# Mutants of a minibinder against RuvC

The target was the bacterial crossover junction endodeoxyribonuclease RuvC.

Target sequence: MTIMGIDPGFARVGWAIIYELKSKLTPIAYGCIETDKTLPTDQRLLVVFTRLTALITTYSPDCVAIEALFFATNAKTAMAVGEARGVILLAAAKKKLPVVSYTPLTVKRTITGDGKADKGQVELMVKRTLYLKHIPKPDDAADALAIAMTHAYSYKLQRMTA

Starting minibinder: GYIELVKVESQPNFDAYKLGDYRIIVQKDEDRAYVFNVNKDKKENARKLTRKQGEEIVEKGKKKKFKSDEEVEKFVEEMVEKFEKENEQ

Co-folded model of the target and the binder:
Amino acid sequence: MTIMGIDPGFARVGWAIIYELKSKLTPIAYGCIETDKTLPTDQRLLVVFTRLTALITTYSPDCVAIEALFFATNAKTAMAVGEARGVILLAAAKKKLPVVSYTPLTVKRTITGDGKADKGQVELMVKRTLYLKHIPKPDDAADALAIAMTHAYSYKLQRMTA
Amino acid sequence: GYIELVKVESQPNFDAYKLGDYRIIVQKDEDRAYVFNVNKDKKENARKLTRKQGEEIVEKGKKKKFKSDEEVEKFVEEMVEKFEKENEQ
């Protein structure tokens, strides 16, 4: 099973592709979509849509795992991330991909065993679990890997209870 | 027409190439490459190679034009199997 993980954002969208076979996880590719701050909102969202569509075509994932919206104190920032998340959902739907959402708490608990883990602890566990030489950069890509890994573990649990 | 190897993504940490239904991912920060097929009717296998082995598949593939998916499969599988045997040593 090939899982696309997405760390949603407006200026920066983390993405990752993990291949799962017999509980072994392989980090095929990961990176970050960055949008130009000088562009209007609609053009920045078009960049997200276009780049994500190209990634889905290139890697042909079976599903998309995305982090649920975080409760932010800045309403403008929360709205922008929500808009980007909507575009990501649309790209997945257009490609007929199922989408599953995970809270930050669920991701932290799944990856580290501690729902109160900080970002650095999650990223270190991503490196260790995937047998990487370096912690993935940028941080958005590492977070996207964590989200994809969370789905891989959750999917396995669902199959065990069927 | 012909099937040709083309680069489809370039990032600071990897380059990705397409050859028919195959994807070849060559890591820049890790000594590894991946070869996998995106055809959902085929057994999905992410084959792990060294970075240098992945680069060799890309270099040799760029010099070829393939007439069919069958020719692509033969080329990729022969290269991958050779390298997998080398990695077992």

All structures and effects on binding described here were computational predictions, not measurements.

## R23D

Binder R23, on strand 3, lay against target T58 and hydrogen-bonded to its backbone. Judged against the running best, which was the starting design, the R23D mutant's predicted hold on the target was looser. It could not be placed reliably on RuvC. Aspartate is probably too short to reach T58, and it cannot donate a hydrogen bond as arginine does.

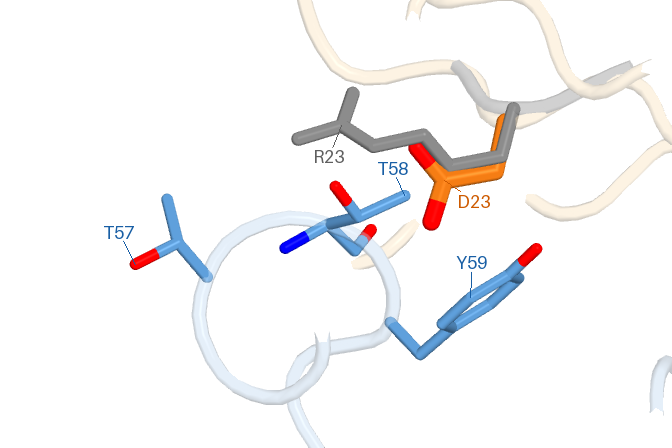
R23D overlaid on the earlier design's pose, with the old side chain in gray, the new one in orange and target T57, T58 and Y59 in blue. Here and below, any dashes link polar atoms that lie close in one sampled model; the text counts only contacts that most of the models share.

## E9I

Binder E9, on strand 1, formed a salt bridge with target R51. What E9I did was reduce predicted binding. No dependable arrangement of the complex emerged, but isoleucine has no charge to pair with R51, so the loss of that attraction was a plausible cause.

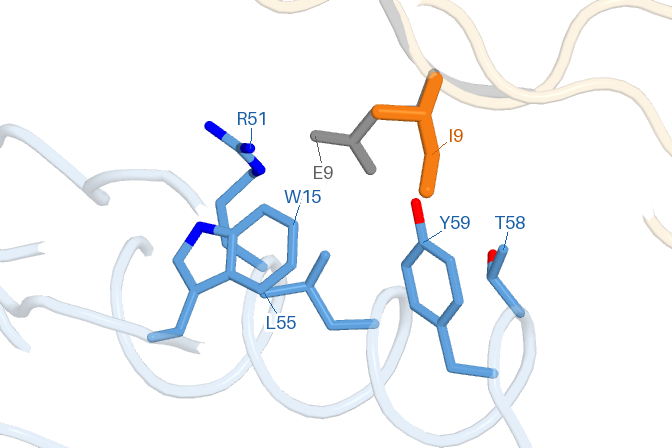
E9I overlaid on the earlier design's pose, near target W15, R51, L55, T58 and Y59.

## A16Y

Binder A16, on strand 2, only grazed target Y59. The binder bearing A16Y was predicted to underperform the running best. Its position on the target was uncertain. A tyrosine ring may need more room beside Y59 than this site offers.

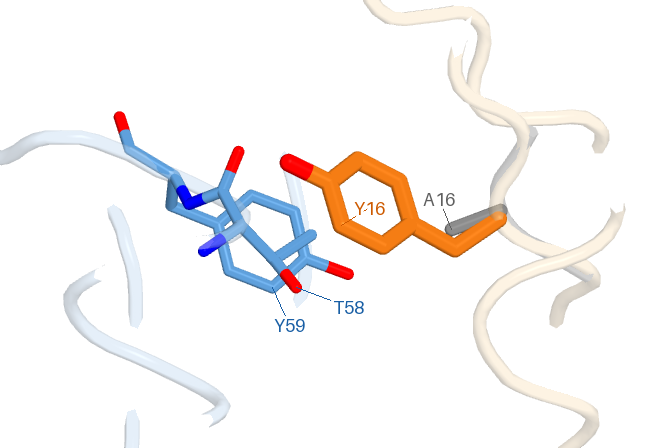
A16Y overlaid on the earlier design's pose, beside target T58 and Y59.

## E30D

Binder loop residue E30 rested against target L132 and K133 and hydrogen-bonded to the backbone of K133 and H134. As for E30D, the binder was expected to hold the target more loosely. The complex was poorly defined. Aspartate keeps the charge but is one methylene shorter, which suggested that reaching this target loop takes the full length of glutamate.

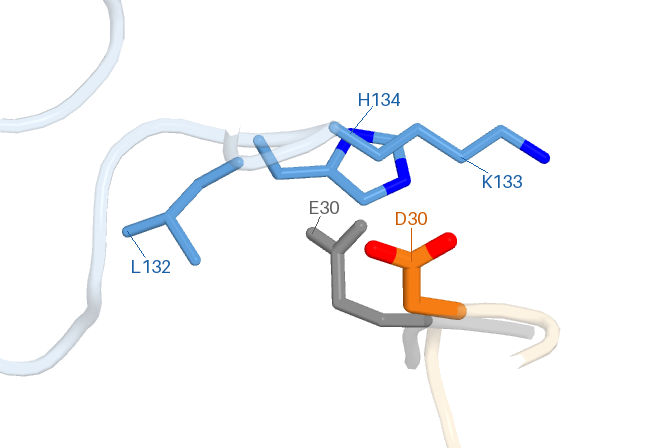
E30D with target L132, K133 and H134.

## R23Q

This mutation put a neutral amide in place of binder R23, the partner of target T58 and its backbone. Compared with the running best, the R23Q mutant had a looser predicted grip. No trustworthy binding mode was found. Glutamine can still donate hydrogen bonds, so arginine's length or positive charge probably mattered as well.

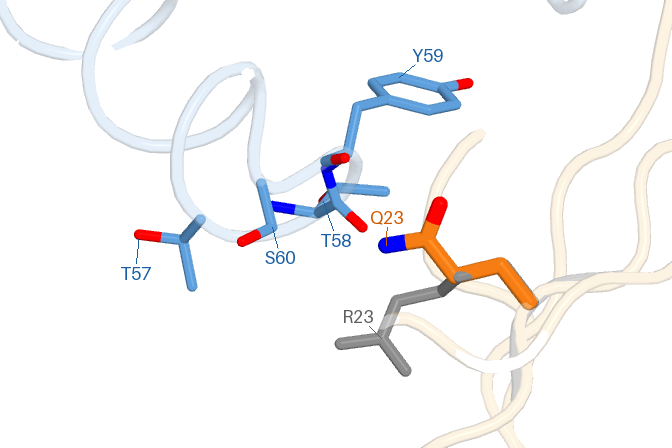
R23Q overlaid on the earlier design's pose, near target T57, T58, Y59 and S60.

## I25A

Binder I25, on strand 3, sat against target I28 and Y59. The effect of I25A was to weaken computed binding, and the starting design remained the running best. The mutant's placement was doubtful. Trimming the side chain to a methyl group presumably removed hydrophobic contact that this version of the binder relied on.

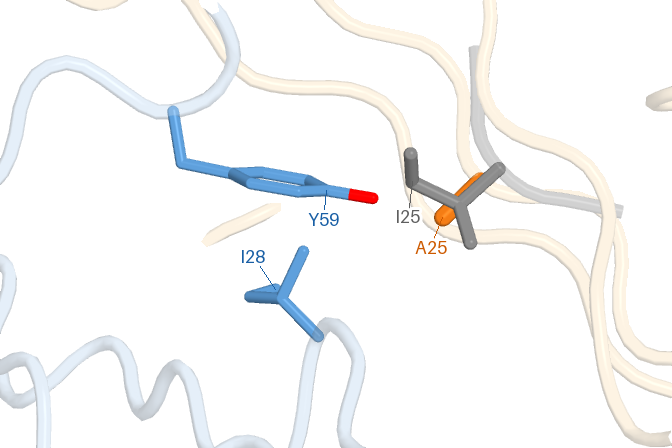
I25A with target I28 and Y59.

## A46P

Binder A46, in a loop, touched target Y19. The binder carrying A46P was predicted to outperform the running best by a wide margin, and the mutation was carried forward.

Proline kept the contact with Y19 and also reached target I28, while binder N13 lost its hydrogen bond to the backbone of target Y30. The ring likely helped by covering more nonpolar surface, and its restricted backbone may have steadied the loop.

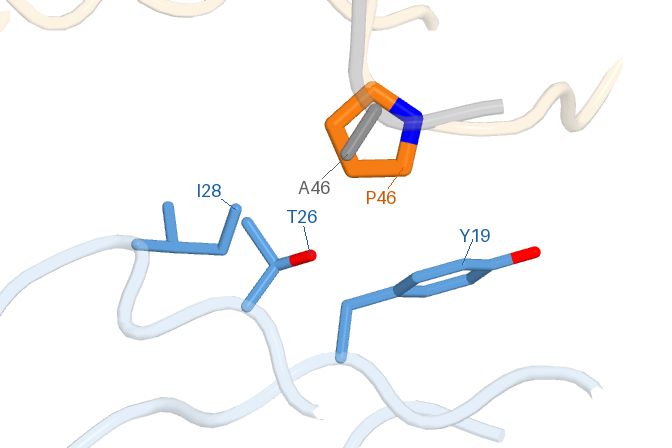
A46P with target Y19, T26 and I28.

## Y34G

Binder Y34, on strand 4, leaned on target T26 and I28. Judged against the running best, now the A46P design, the Y34G mutant's modelled hold was far looser.

Glycine made no lasting contact with RuvC. Binder I25 also lost touch with target Y59, and binder Q27 lost its hydrogen bonds to the backbone of target P27 and I28, although binder N13 gained a bond to target Y30. Removing the side chain probably left a gap and made the strand more flexible, unsettling its neighbors.

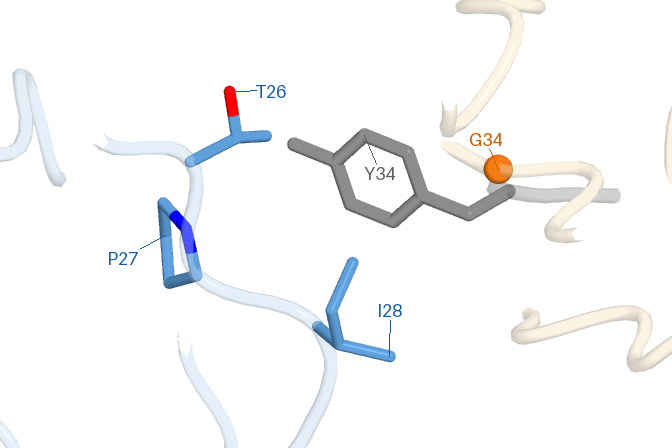
Y34G with target T26, P27 and I28.

## Q11R

Binder Q11, on strand 1, lay against target W15. What Q11R did was sharply reduce predicted binding. The new arginine sat close to target R51, making repulsion between positive charges the likely cause. Elsewhere, the backbone of binder D29 lost its hydrogen bond to target H134, while binder N13 regained its bond to the backbone of target Y30.

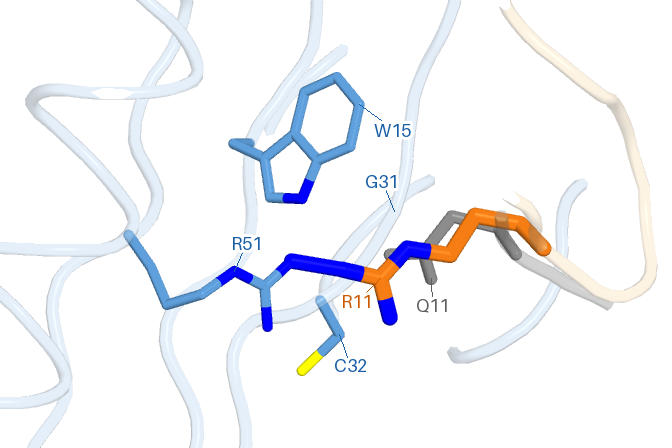
Q11R with target W15, G31, C32 and R51.

## F14Y

Binder F14, on strand 2, nestled against target W15 and A29. The binder bearing F14Y fell short of the running best in predicted binding. Tyrosine touched the same residues, so the contacts did not explain the result. Its added hydroxyl may have been awkward to accommodate.

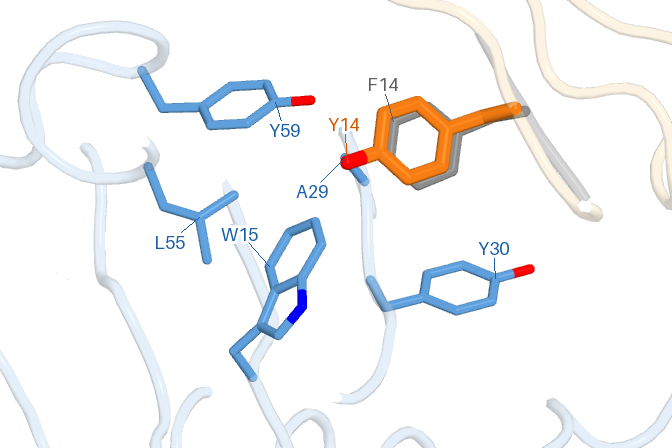
F14Y with target W15, A29, Y30, L55 and Y59.

## A16L

Here leucine replaced binder A16, which made only glancing contact with target Y59. With A16L, the binder was expected to bind far more loosely than the running best. The prediction did not settle on a credible complex. Together with A16Y, this suggested that the position has little room for a large side chain, whether aromatic or aliphatic.

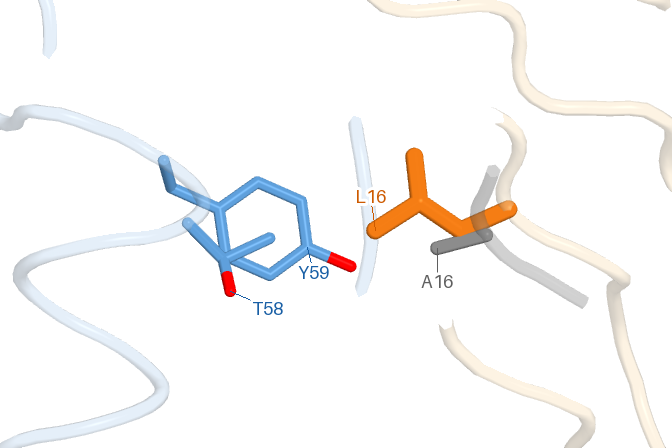
A16L with target T58 and Y59.

## F14H

This mutation placed a smaller, polar ring at binder position 14, where phenylalanine contacted target W15 and A29. Set against the running best, the F14H mutant's predicted hold was firmer, and the mutation was kept alongside A46P.

Histidine preserved those contacts and added a hydrogen bond to target Y59. Binder E9 came to touch target L55, and binder Q11 met target G31 and hydrogen-bonded to the backbone of target C32. Binder Q27 lost its bond to the backbone of target P27. Histidine may suit the site because it offers a flat face and a polar group without tyrosine's extra length.

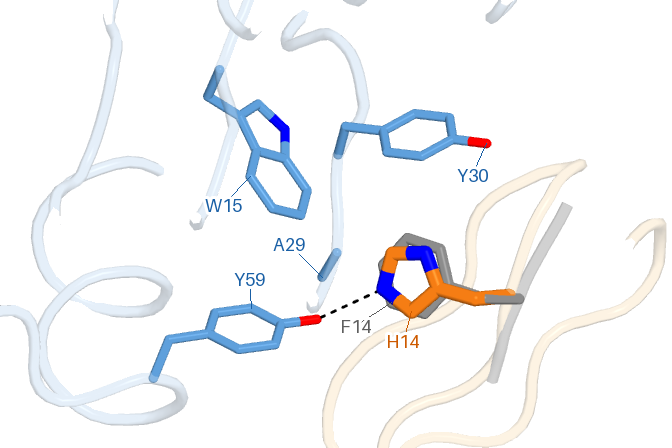
F14H with target W15, A29, Y30 and Y59.

## R23K

Binder R23, which both rested on target T58 and hydrogen-bonded to its backbone, was changed to lysine. The effect of R23K was a large drop in computed binding relative to the running best.

Lysine kept the hydrogen bond but no longer lay against T58, and binder E9 lost contact with target W15. Positive charge alone was apparently insufficient. Arginine's long reach and broad guanidinium group, which aspartate, glutamine and lysine all lack, probably fit this helix end best.

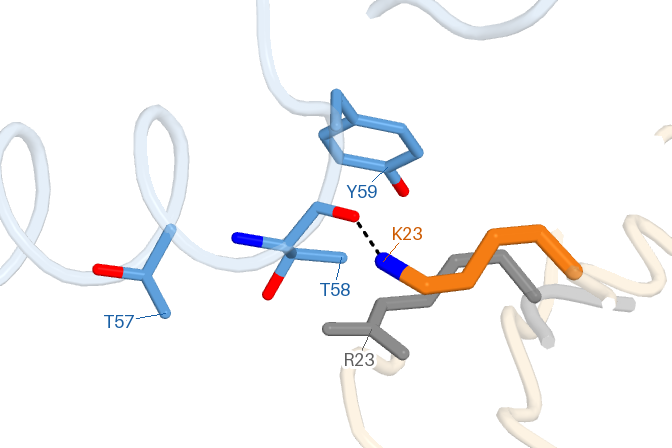
R23K with target T57, T58 and Y59.

## I25A with A46P and F14H

In the running best, binder I25 still contacted target I28 and Y59. This time the binder bearing I25A was predicted to perform about like the running best, and the mutation was not kept.

Alanine only brushed I28 and Y59. Binder N13 lost its packing and hydrogen bond with target Y30, and binder H14 lost contact with target W15. These losses did not explain the level outcome. Since I25A had set back the starting design, A46P and F14H may together have made the interface less dependent on this isoleucine.

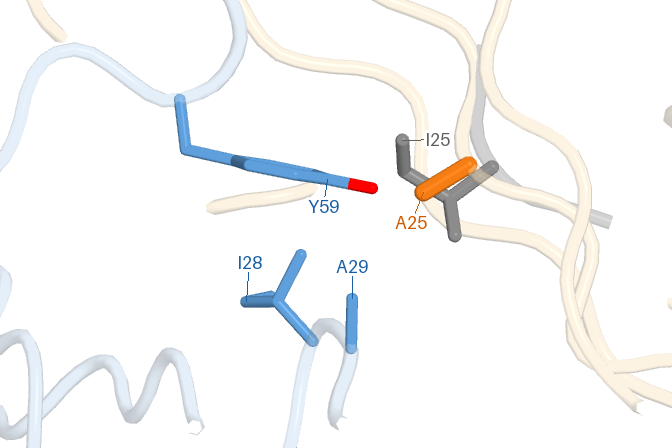
I25A with target I28, A29 and Y59.

## Y34L

Leucine replaced binder Y34, whose ring lay against target T26 and I28. As for Y34L, the binder was predicted to bind more tightly, and it became the running best.

Leucine retained contact only with I28. Binder E9 traded its salt bridge with target R51 for packing and a hydrogen bond with target Y59, and binder Q27 regained its bond to the backbone of target P27. Binder A16 lost touch with target Y59, as did binder I25 with target I28. Read with Y34G, this suggested that position 34 needs hydrophobic bulk but not a ring. The smaller leucine may have let the sheet settle more favorably.

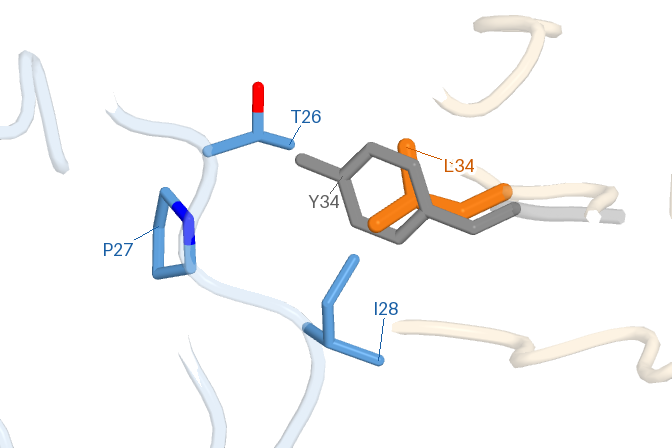
Y34L with target T26, P27 and I28.

## F36I

Binder F36, on strand 4, pressed against target I28. Judged against the running best, the F36I mutant's modelled hold was neither clearly firmer nor looser, so phenylalanine stayed.

Isoleucine still touched target I28, and binder I25 regained contact with it. Binder K40 gained a hydrogen bond to the backbone of target S60 and a salt bridge with target D62, with no evident net benefit. Either hydrophobic side chain seemed able to cover I28.

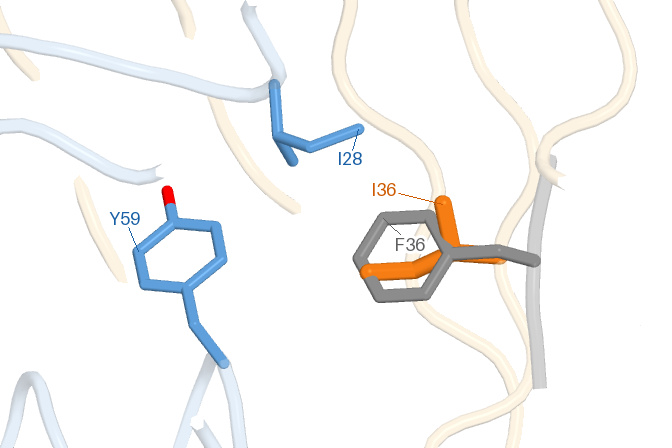
F36I with target I28 and Y59.

## The design with A46P, F14H and Y34L

The best design overall carried A46P, F14H and Y34L. It ranked far above the start in predicted binding, and its interface was modelled with confidence.

Final sequence: GYIELVKVESQPNHDAYKLGDYRIIVQKDEDRALVFNVNKDKKENPRKLTRKQGEEIVEKGKKKKFKSDEEVEKFVEEMVEKFEKENEQ

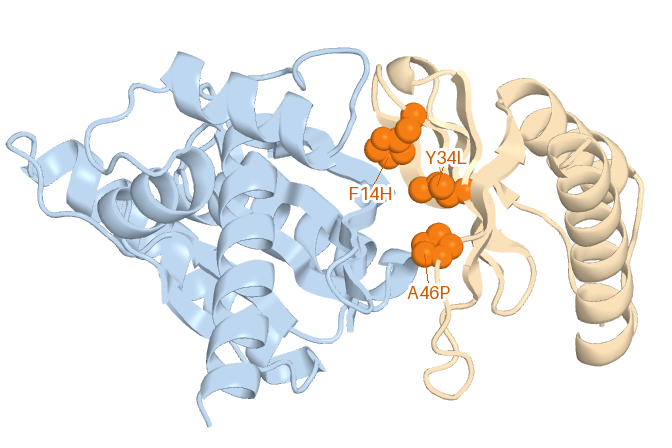
The whole final complex, with RuvC in pale blue, the binder in pale orange and the side chains from F14H, Y34L and A46P as orange spheres.

## What the predictions favor against RuvC

The predictions favored hydrophobic cover around target I28 and Y19: proline at binder position 46, leucine at 34, and phenylalanine or isoleucine at 36. Isoleucine at 25 mattered in the starting design but was dispensable once A46P and F14H were present. Near target W15 and Y59, they favored histidine at binder position 14, glutamate at 9, glutamine at 11 and a small alanine at 16.

Polar side chains that reached the target's backbone completed the interface. Arginine was preferred at binder position 23 for target T58, and glutamate at 30 for target K133 and H134. Binder Q27 and N13 also bonded to the target's backbone, though neither was varied.

The predictions argued against bulky residues at binder position 16, tyrosine at 14, glycine at 34, isoleucine at 9, shorter side chains at 23 or 30 even with the charge preserved, and a positive charge at 11 beside target R51.